A helix that mixes charged side chains with small and greasy ones poses an awkward chemical problem. A binder has to satisfy the charges while fitting closely against alanine, glycine and methionine, which offer no side-chain hydrogen bonds to speak of. This site, on a YCII-related domain-containing protein from unclassified Euryarchaeota, combines such a helical surface with nearby loops.

Target sequence: MKKFVYLFIGGTPPADPAESKKVMAAWEAWFGMLGGSLVDMGSILGNRKTVGAPAATKVTGYTVVQAADLKAAVALAKNCPLGPGESLEVLEAMPPQM

The binder is an antibody Fv, numbered sequentially along each chain.

Starting design: VH: QVQLVQSGAEVKKPGSSVKVSCKASGYTFEDYLMHWVRQAPGQGLEWIGYIWPKKDLIEYNQKFKDKATITADESTNTAYMELSSLRSEDTAVYYCARQLPGFDYWGQGTLVTVSS VL: DIQMTQSPSTLSASVGDRVTITCSASSSVIFFHWYQQKPGKAPKLLIYTASNLASGVPARFSGSGSGTEFTLTISSLQPDDFATYYCHQNFKIPYTFGQGTKVEVK

A model of the two together, with the target as the first chain:
């Protein structure tokens, strides 16, 4: 099994409490489907600073999964309940070369 | 008001099948997961599976994969669970429940009794 | 599978008592809930996501905990609170419930 990082990009939190509950329920279901593939639930990412060259990426969260290959990792992400303007980048976590 | 109304009690012979219905009202049916949970007499709660109508996704507890078949009809806002090859140990109250973090609304339950 | 173990299995209490029920998960869970069930009735959601009070639930109910250890507290038991209580993890399939805690009159 290989590790993959899901980077969540963009998205706007719902302002309405009823909509927030629906969004939470959808995420609850998606994590349930990940099951044993889930390595690290991750976090919502807030305050940020850039060190080095400016970057346009607006990463708002991450999750770590395990899967056989990139195709399988993308298939696990297919049903992720992404909100309006939100996207998910799937990256293989490579072992460091030492 | 959110309401889940299940079909009535059933008495069945071993080896037969039963289909329990759960009609939803008061919310957008396809937006929420519908779960099935059973409770054998005097026992605790046991999760069977769910359907997510909007995504056409169905997940089962592996224990029930060959016992239960979960479906939904979005045109009638109704979820169904069919139990096959009934045995006496399948005697239980079967609930449907909607997911909003946790199971916030439950049907009234359907007693399925399997006896010779 | 994640096993949910409640303590105690049965609790005798009087109206006005502070009641505490604990639930241990065999591994860390994020989505954790509490339900109340009375004989012949469907379960009723009390607490969602460990600590959030469900709509219409009296303020005497509260939940706490994270990871593997969770607690349901009734600050001052009322006659309506004699029931069976279940914990629930909705984090990893198969979703599982605790065995139940029956709160009965002393």
């Amino acid at each position: 099994m290989k590790k993959f990082v899901y980077l969540f990009i963009g998205g706007t939190p719902p302002a309405d409490p009823a909509e927030s509950k629906k969004v939470m329920a959808a995420w609850e279901a998606w994590f349930g489907m990940l099951g044993g593939s889930l390595v690290d639930m991750g976090s919502i990412l807030g305050n940020r600073k850039t060190v080095g060259a400016p970057a346009a990426t607006k990463v708002t969260g991450y999750t770590v999964v395990q899967a056989a290959d990139l195709k399988a990792a993308v298939a696990l992400a297919k049903n992720c309940p992404l909100g309006p303007g939100e996207s998910l980048e799937v990256l293989e976590a490579m072992p460091p070369q030492m | 008001q959110v309401q889940l109304v299940q079909s009535g009690a059933e008495v069945k012979k071993p080896g037969s099948s039963v289909k329990v219905s759960c009609k939803a009202s008061g919310y957008t049916f396809e937006d929420y997961l519908m779960h099935w949970v059973r409770q054998a007499p005097g026992q605790g709660l046991e999760w069977i599976g769910y359907i997510w109508p909007k995504k056409d996704l169905i997940e089962y507890n592996q224990k029930f994969k060959d016992k239960a078949t979960i479906t939904a009809d979005e045109s009638t806002n109704t979820a169904y669970m069919e139990l096959s090859s009934l045995r006496s140990e399948d005697t239980a109250v079967y609930y449907c429940a909607r997911q909003l973090p946790g199971f916030d609304y439950w049907g009234q339950g359907t007693l399925v009794t399997v006896s010779s | 599978d994640i096993q949910m173990t409640q303590s105690p299995s049965t609790l005798s209490a009087s109206v006005g008592d502070r009641v505490t029920i604990t639930c241990s998960a065999s591994s860390s869970v994020i989505f954790f809930h509490w339900y109340q069930q009375k004989p012949g009735k469907a379960p009723k959601l009390l607490i969602y996501t460990a600590s959030n009070l469900a709509s219409g639930v009296p303020a005497r109910f509260s939940g706490s905990g994270s990871g593997t250890e969770f607690t349901l507290t009734i600050s001052s038991l009322q006659p309506d609170d004699f029931a069976t209580y279940y914990c629930h993890q909705n984090f990893k399939i198969p979703y599982t419930f605790g065995q139940g805690t029956k709160v009965e009159v002393k």

All the structures and outcomes here come from a model, and none from an experiment. Each candidate is compared with the running best, which begins as the starting design.

## Heavy-chain P101G

Heavy-chain P101, in CDR-H3, rests against target K21, M24 and A25. Would glycine there give a firmer predicted hold?

Result: No, a far weaker one. The model cannot place this candidate with confidence. Proline probably supplies both a packing surface and loop stiffness, and glycine gives up both.

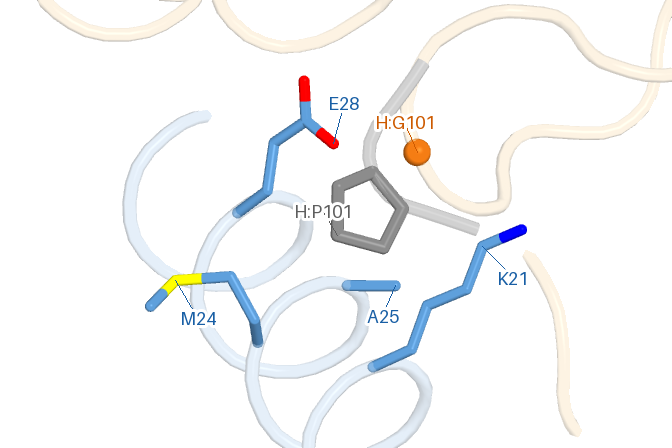
Heavy-chain P101G beside target K21, M24, A25 and E28, with the old side chain gray, the new one orange and target residues blue. The close-ups each come from a single predicted structure, whose polar contacts are dashed; the discussion ignores those that don't recur across predictions.

## Heavy-chain P101G + light-chain I93S

The same proline mutation is paired with serine at light-chain I93, a CDR-L3 residue lying against target G32. Is the pair favourable for predicted binding?

Result: No, strongly unfavourable, with no reliable pose. P101G does comparable damage alone, so we learn little about the serine.

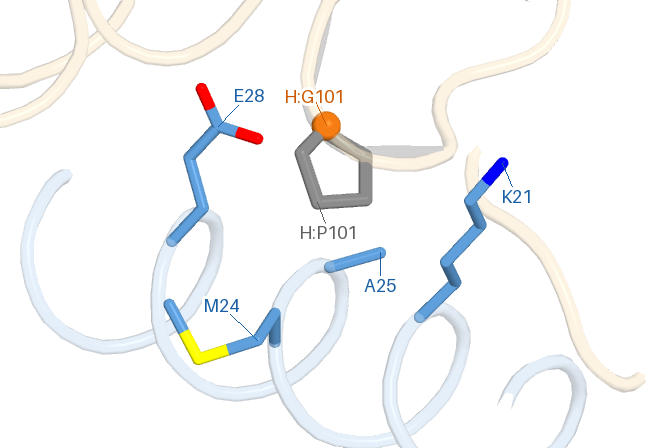
Heavy-chain P101G, overlaid on the earlier pose, with target K21, M24, A25 and E28.

## Heavy-chain D31H

In CDR-H1, heavy-chain D31 touches target K22 and forms a salt bridge with it. Is a histidine version worth pursuing?

Result: No, it is predicted to bind far worse, and its position on the target is uncertain. Histidine cannot offer the lysine a negative charge, which likely explains the loss.

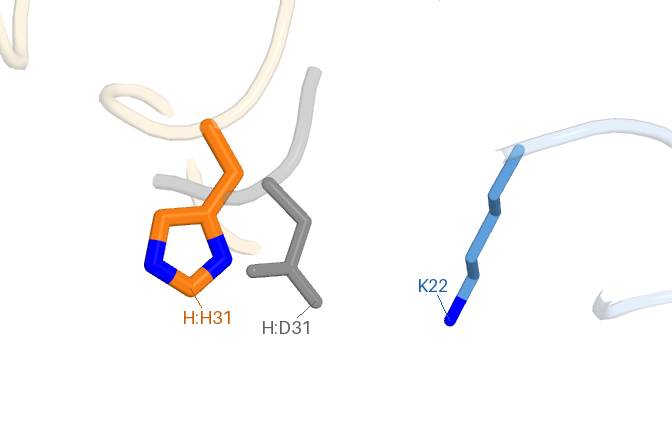
Heavy-chain D31H next to target K22.

## Light-chain Y48G

Light-chain Y48 is a framework residue that only grazes target K21. Does glycine improve modelled recognition?

Result: No, recognition worsens, and no dependable pose emerges. So faint a contact hardly explains this; the ring may also support the neighbouring binding loops.

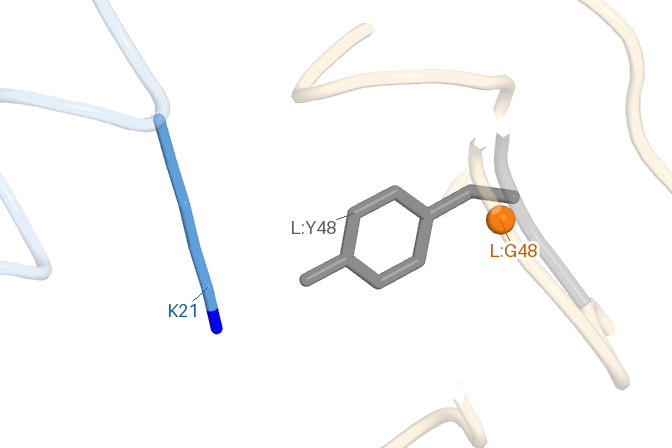
Light-chain Y48G near target K21.

## Light-chain H33Y

Light-chain H33, in CDR-L1, hydrogen-bonds to target E28. Does a tyrosine here outperform the running best?

Result: No, it falls far short in the prediction, without a convincing pose. Tyrosine can also donate a hydrogen bond, but it is longer and may not fit where the antibody gathers around this glutamate.

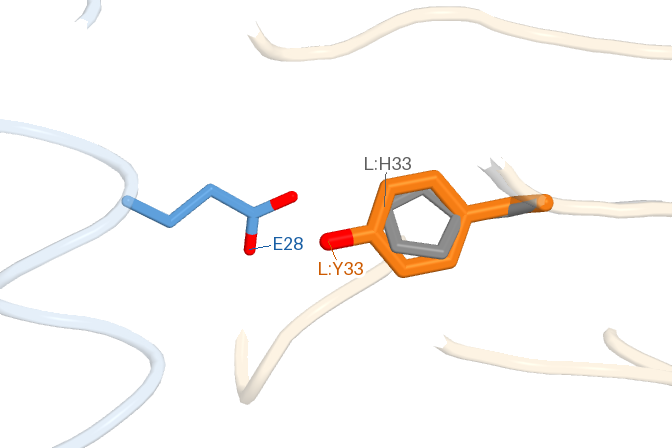
Light-chain H33Y, superimposed on the earlier pose, with target E28.

## Light-chain I93A

This candidate shortens light-chain I93, the residue against target G32, to alanine. Does predicted binding rise?

Result: No, it falls, and the docking is uncertain. Glycine leaves a bare patch on a helix, and alanine is probably too short to cover it well.

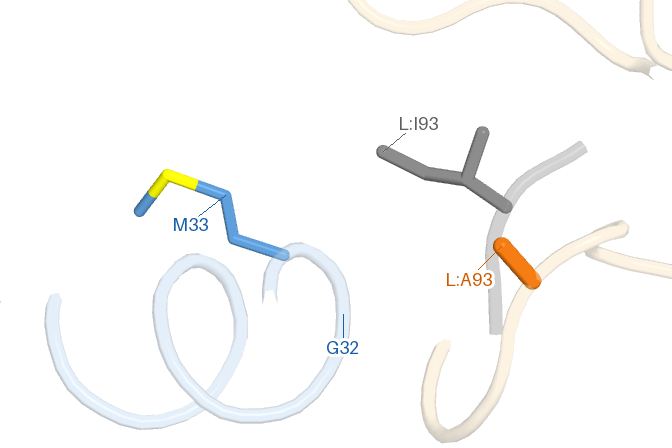
Light-chain I93A beside target G32 and M33.

## Heavy-chain L100H

Heavy-chain L100, in CDR-H3, lies along target K21 and K22. Would histidine be expected to hold the target more firmly?

Result: No, far less firmly, and the model settles on no clear pose. A stiff, polar ring may sit poorly in the space beside the two lysines.

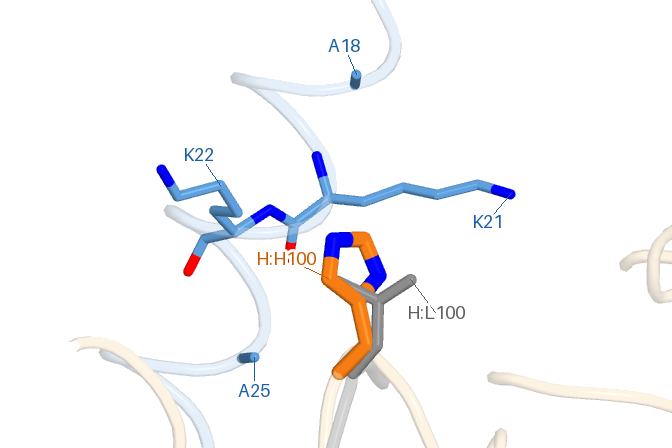
Heavy-chain L100H, placed on the earlier pose, with target A18, K21, K22 and A25.

## Heavy-chain Y50L

Heavy-chain Y50, in CDR-H2, brushes target A29 and M33. Is leucine a favourable change?

Result: It is roughly neutral for predicted binding, so the tyrosine stays. Leucine nestles against target M33, suggesting that either an aromatic or an aliphatic side chain can serve here.

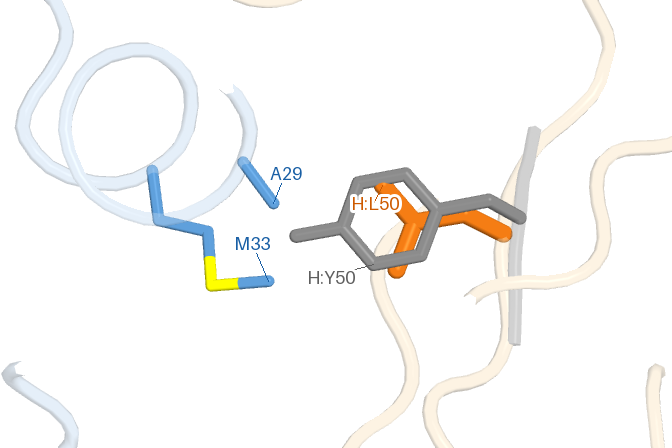
Heavy-chain Y50L near target A29 and M33.

## Light-chain I30Y + I93F

Two light-chain isoleucines become aromatic: I30 in CDR-L1, which touches target M41, and I93, over target G32. Is this candidate worth pursuing?

Result: Not for binding, which is predicted to stay about the same, so neither mutation is kept. Light-chain Y30 retains the M41 contact, F93 covers target G32 and M33, and light-chain F91 now reaches M41. These extra contacts bring no evident gain.

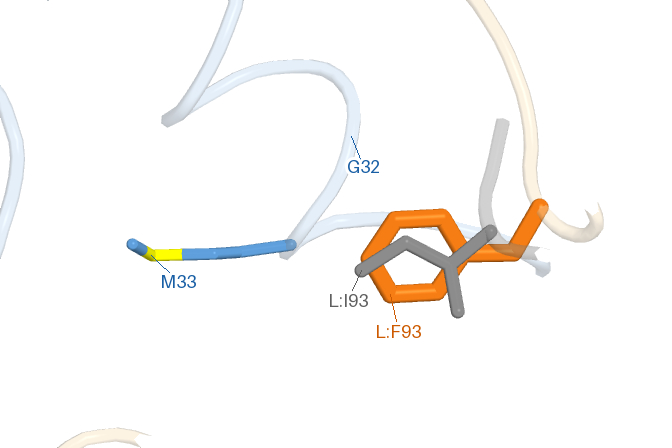
Light-chain I93F beside target G32 and M33.

## Heavy-chain L33K

Heavy-chain L33, in CDR-H1, sits against target A29. Does lysine improve recognition in the model?

Result: No, recognition is far worse, with no trustworthy pose. Burying a charge against an alanine methyl group is probably costly, even with target E28 nearby.

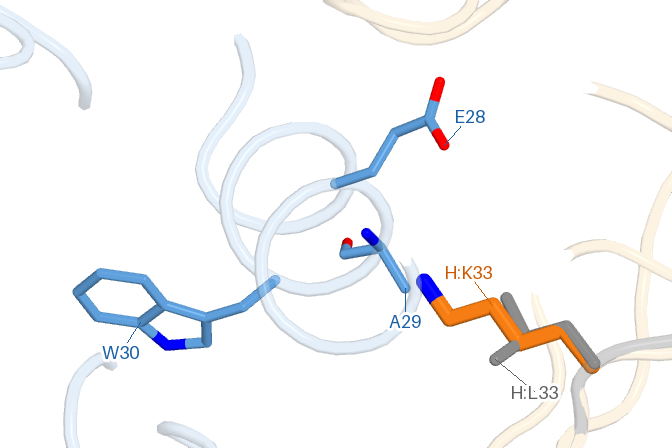
Heavy-chain L33K, overlaid on the earlier pose, with target E28, A29 and W30.

## Heavy-chain E59Q + light-chain F31L

Heavy-chain E59, in CDR-H2, touches target M33, while light-chain F31, in CDR-L1, leans on target E28 and F31. Do glutamine and leucine, respectively, beat the running best?

Result: No, the pair is predicted to do far worse and cannot be docked confidently. Losing the contact between the phenylalanines is a plausible cause, but so is losing the charge, and neither mutation is tried alone.

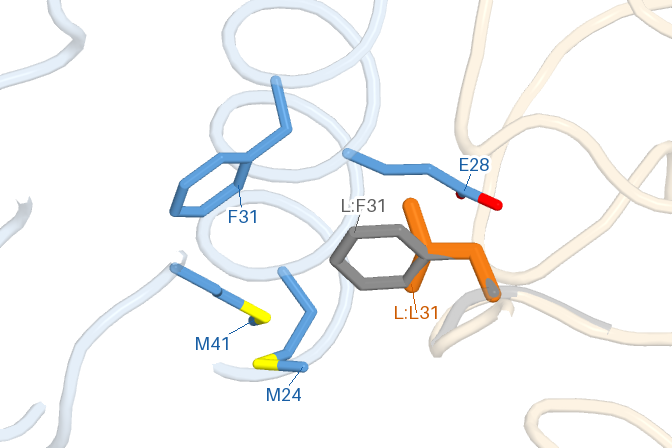
Light-chain F31L, superimposed on the earlier pose, with target M24, E28, F31 and M41.

## Light-chain Y48R

Light-chain Y48, with its glancing contact on target K21, now becomes arginine. Does computed binding rise?

Result: No, it drops, and the pose is doubtful. Repulsion from the lysine could contribute, but glycine also loses ground here, so the missing tyrosine is the simpler explanation.

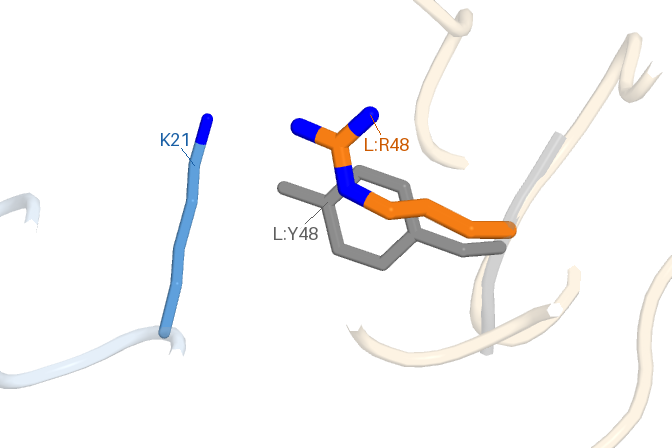
Light-chain Y48R near target K21.

## Heavy-chain L100G + light-chain I30Y

Glycine replaces heavy-chain L100, which contacts target K21 and K22, and tyrosine replaces light-chain I30, at target M41. Would the predicted hold be firmer?

Result: Yes, and this candidate becomes the running best. Light-chain Y30 still meets M41, while heavy-chain G100 only skims target A25 and E28. Heavy-chain Q99 loses its hydrogen bond to E28, and heavy-chain P101 its contact with A25.

The contacts do not explain the gain. Glycine may let CDR-H3 settle more comfortably, but neither mutation is isolated, so the credit belongs to the pair.

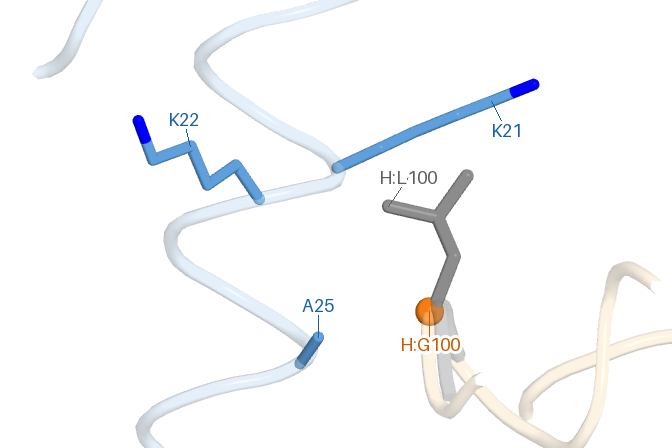
Heavy-chain L100G beside target K21, K22 and A25.

## Heavy-chain Q99R

Heavy-chain Q99, in CDR-H3, hydrogen-bonds to the backbone of target A25 and touches target E28. Is arginine favourable?

Result: No, it is strongly unfavourable for predicted binding, leaving no credible pose. A salt bridge to E28 looks attractive on paper, but arginine is probably too long for this spot and may sacrifice the backbone bond.

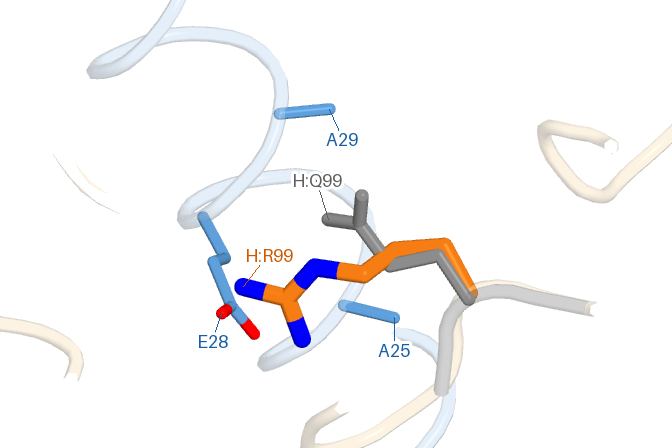
Heavy-chain Q99R, placed on the earlier pose, with target A25, E28 and A29.

## Heavy-chain L57W + G100F

Heavy-chain L57, in CDR-H2, contacts target M33 and N79, and heavy-chain G100 lightly touches target A25 and E28. Are tryptophan and phenylalanine worth pursuing at these positions?

Result: No, binding is predicted to be far worse, and the pose is unresolved. Either ring could crowd the interface. Trouble at position 100 would fit the histidine result, though the tryptophan may be responsible too.

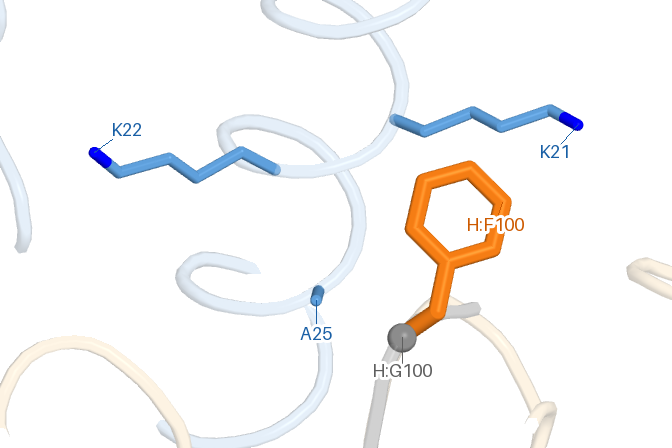
Heavy-chain G100F, overlaid on the earlier pose, with target K21, K22 and A25.

## Light-chain Y95T

Light-chain Y95, in CDR-L3, rests on target G32. Does threonine improve predicted recognition?

Result: Yes, and the mutation joins the running best. Threonine makes no lasting contact with the target, but light-chain F91 gains one with target M41. Removing the bulky ring may let the rest of CDR-L3 sit more snugly.

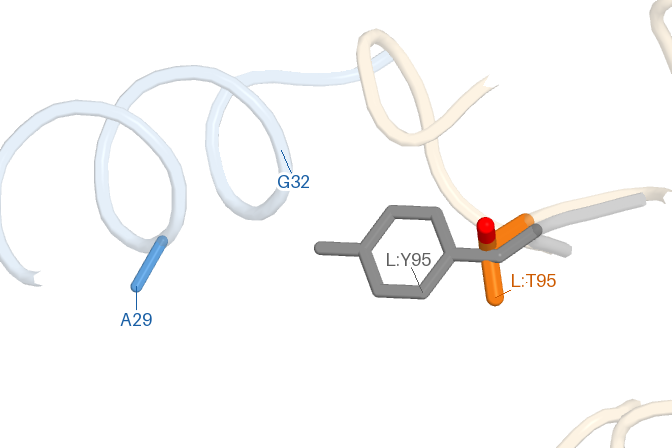
Light-chain Y95T near target A29 and G32.

## Light-chain I93F

In the running best, light-chain I93 covers target G32 and shares a backbone-to-backbone hydrogen bond with it. Does phenylalanine outperform it?

Result: Yes, by a large predicted margin, and it is kept. Light-chain F93 preserves both interactions and extends onto target M33. Heavy-chain L33 also gains a contact with M33, and heavy-chain W52 one with target N79.

A flat ring is a natural partner for a bare glycine and a flexible methionine. Yet I30Y + I93F was neutral earlier, and this candidate differs from that one only by heavy-chain L100G and light-chain Y95T. One or both may make room for the ring to pay off.

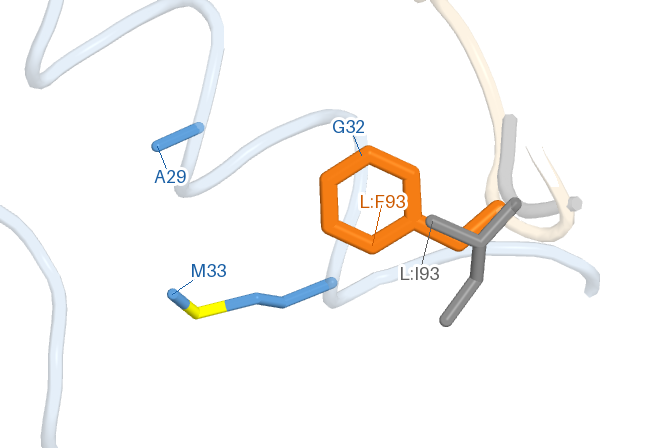
Light-chain I93F with target A29, G32 and M33.

## What this target wants

The best design overall carries heavy-chain L100G and light-chain I30Y + I93F + Y95T. It is predicted to bind far better than the starting design, with a confidently modelled interface.

Final design: VH: QVQLVQSGAEVKKPGSSVKVSCKASGYTFEDYLMHWVRQAPGQGLEWIGYIWPKKDLIEYNQKFKDKATITADESTNTAYMELSSLRSEDTAVYYCARQGPGFDYWGQGTLVTVSS VL: DIQMTQSPSTLSASVGDRVTITCSASSSVYFFHWYQQKPGKAPKLLIYTASNLASGVPARFSGSGSGTEFTLTISSLQPDDFATYYCHQNFKFPTTFGQGTKVEVK

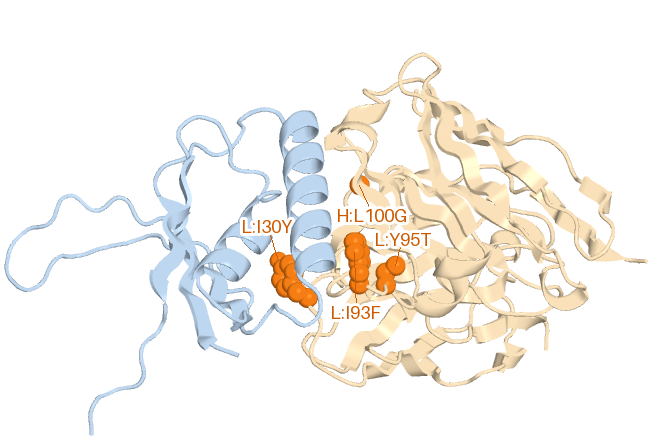
The whole final complex, with the target pale blue, the binder pale orange and side chains that differ from the start as orange spheres.

The predictions favor precisely sized partners for the polar groups. Target K22 pairs with an acid, heavy-chain D31. Target E28 takes hydrogen bonds from light-chain H33 and N90 and the backbone of heavy-chain G102, while heavy-chain Q99 bonds to the target A25 backbone.

Elsewhere they favor close hydrophobic cover. Heavy-chain P101 meets target K21 and M24, and light-chain Y48 also touches M24. Light-chain F93 covers target G32 and M33, with heavy-chain L33, Y50, W52 and L57 joining it around the methionine. The light-chain aromatics Y30, F31 and F91 gather at target M41. Small residues at heavy-chain 100 and light-chain 95 accompany the gains, perhaps by leaving their neighbours room.

The predictions argue against removing the acid, the proline or the framework tyrosine, shrinking light-chain 93, or putting a ring at heavy-chain 100. They also disfavor longer or positively charged side chains around target E28 and A29, where fit seems to matter more than an opposite charge.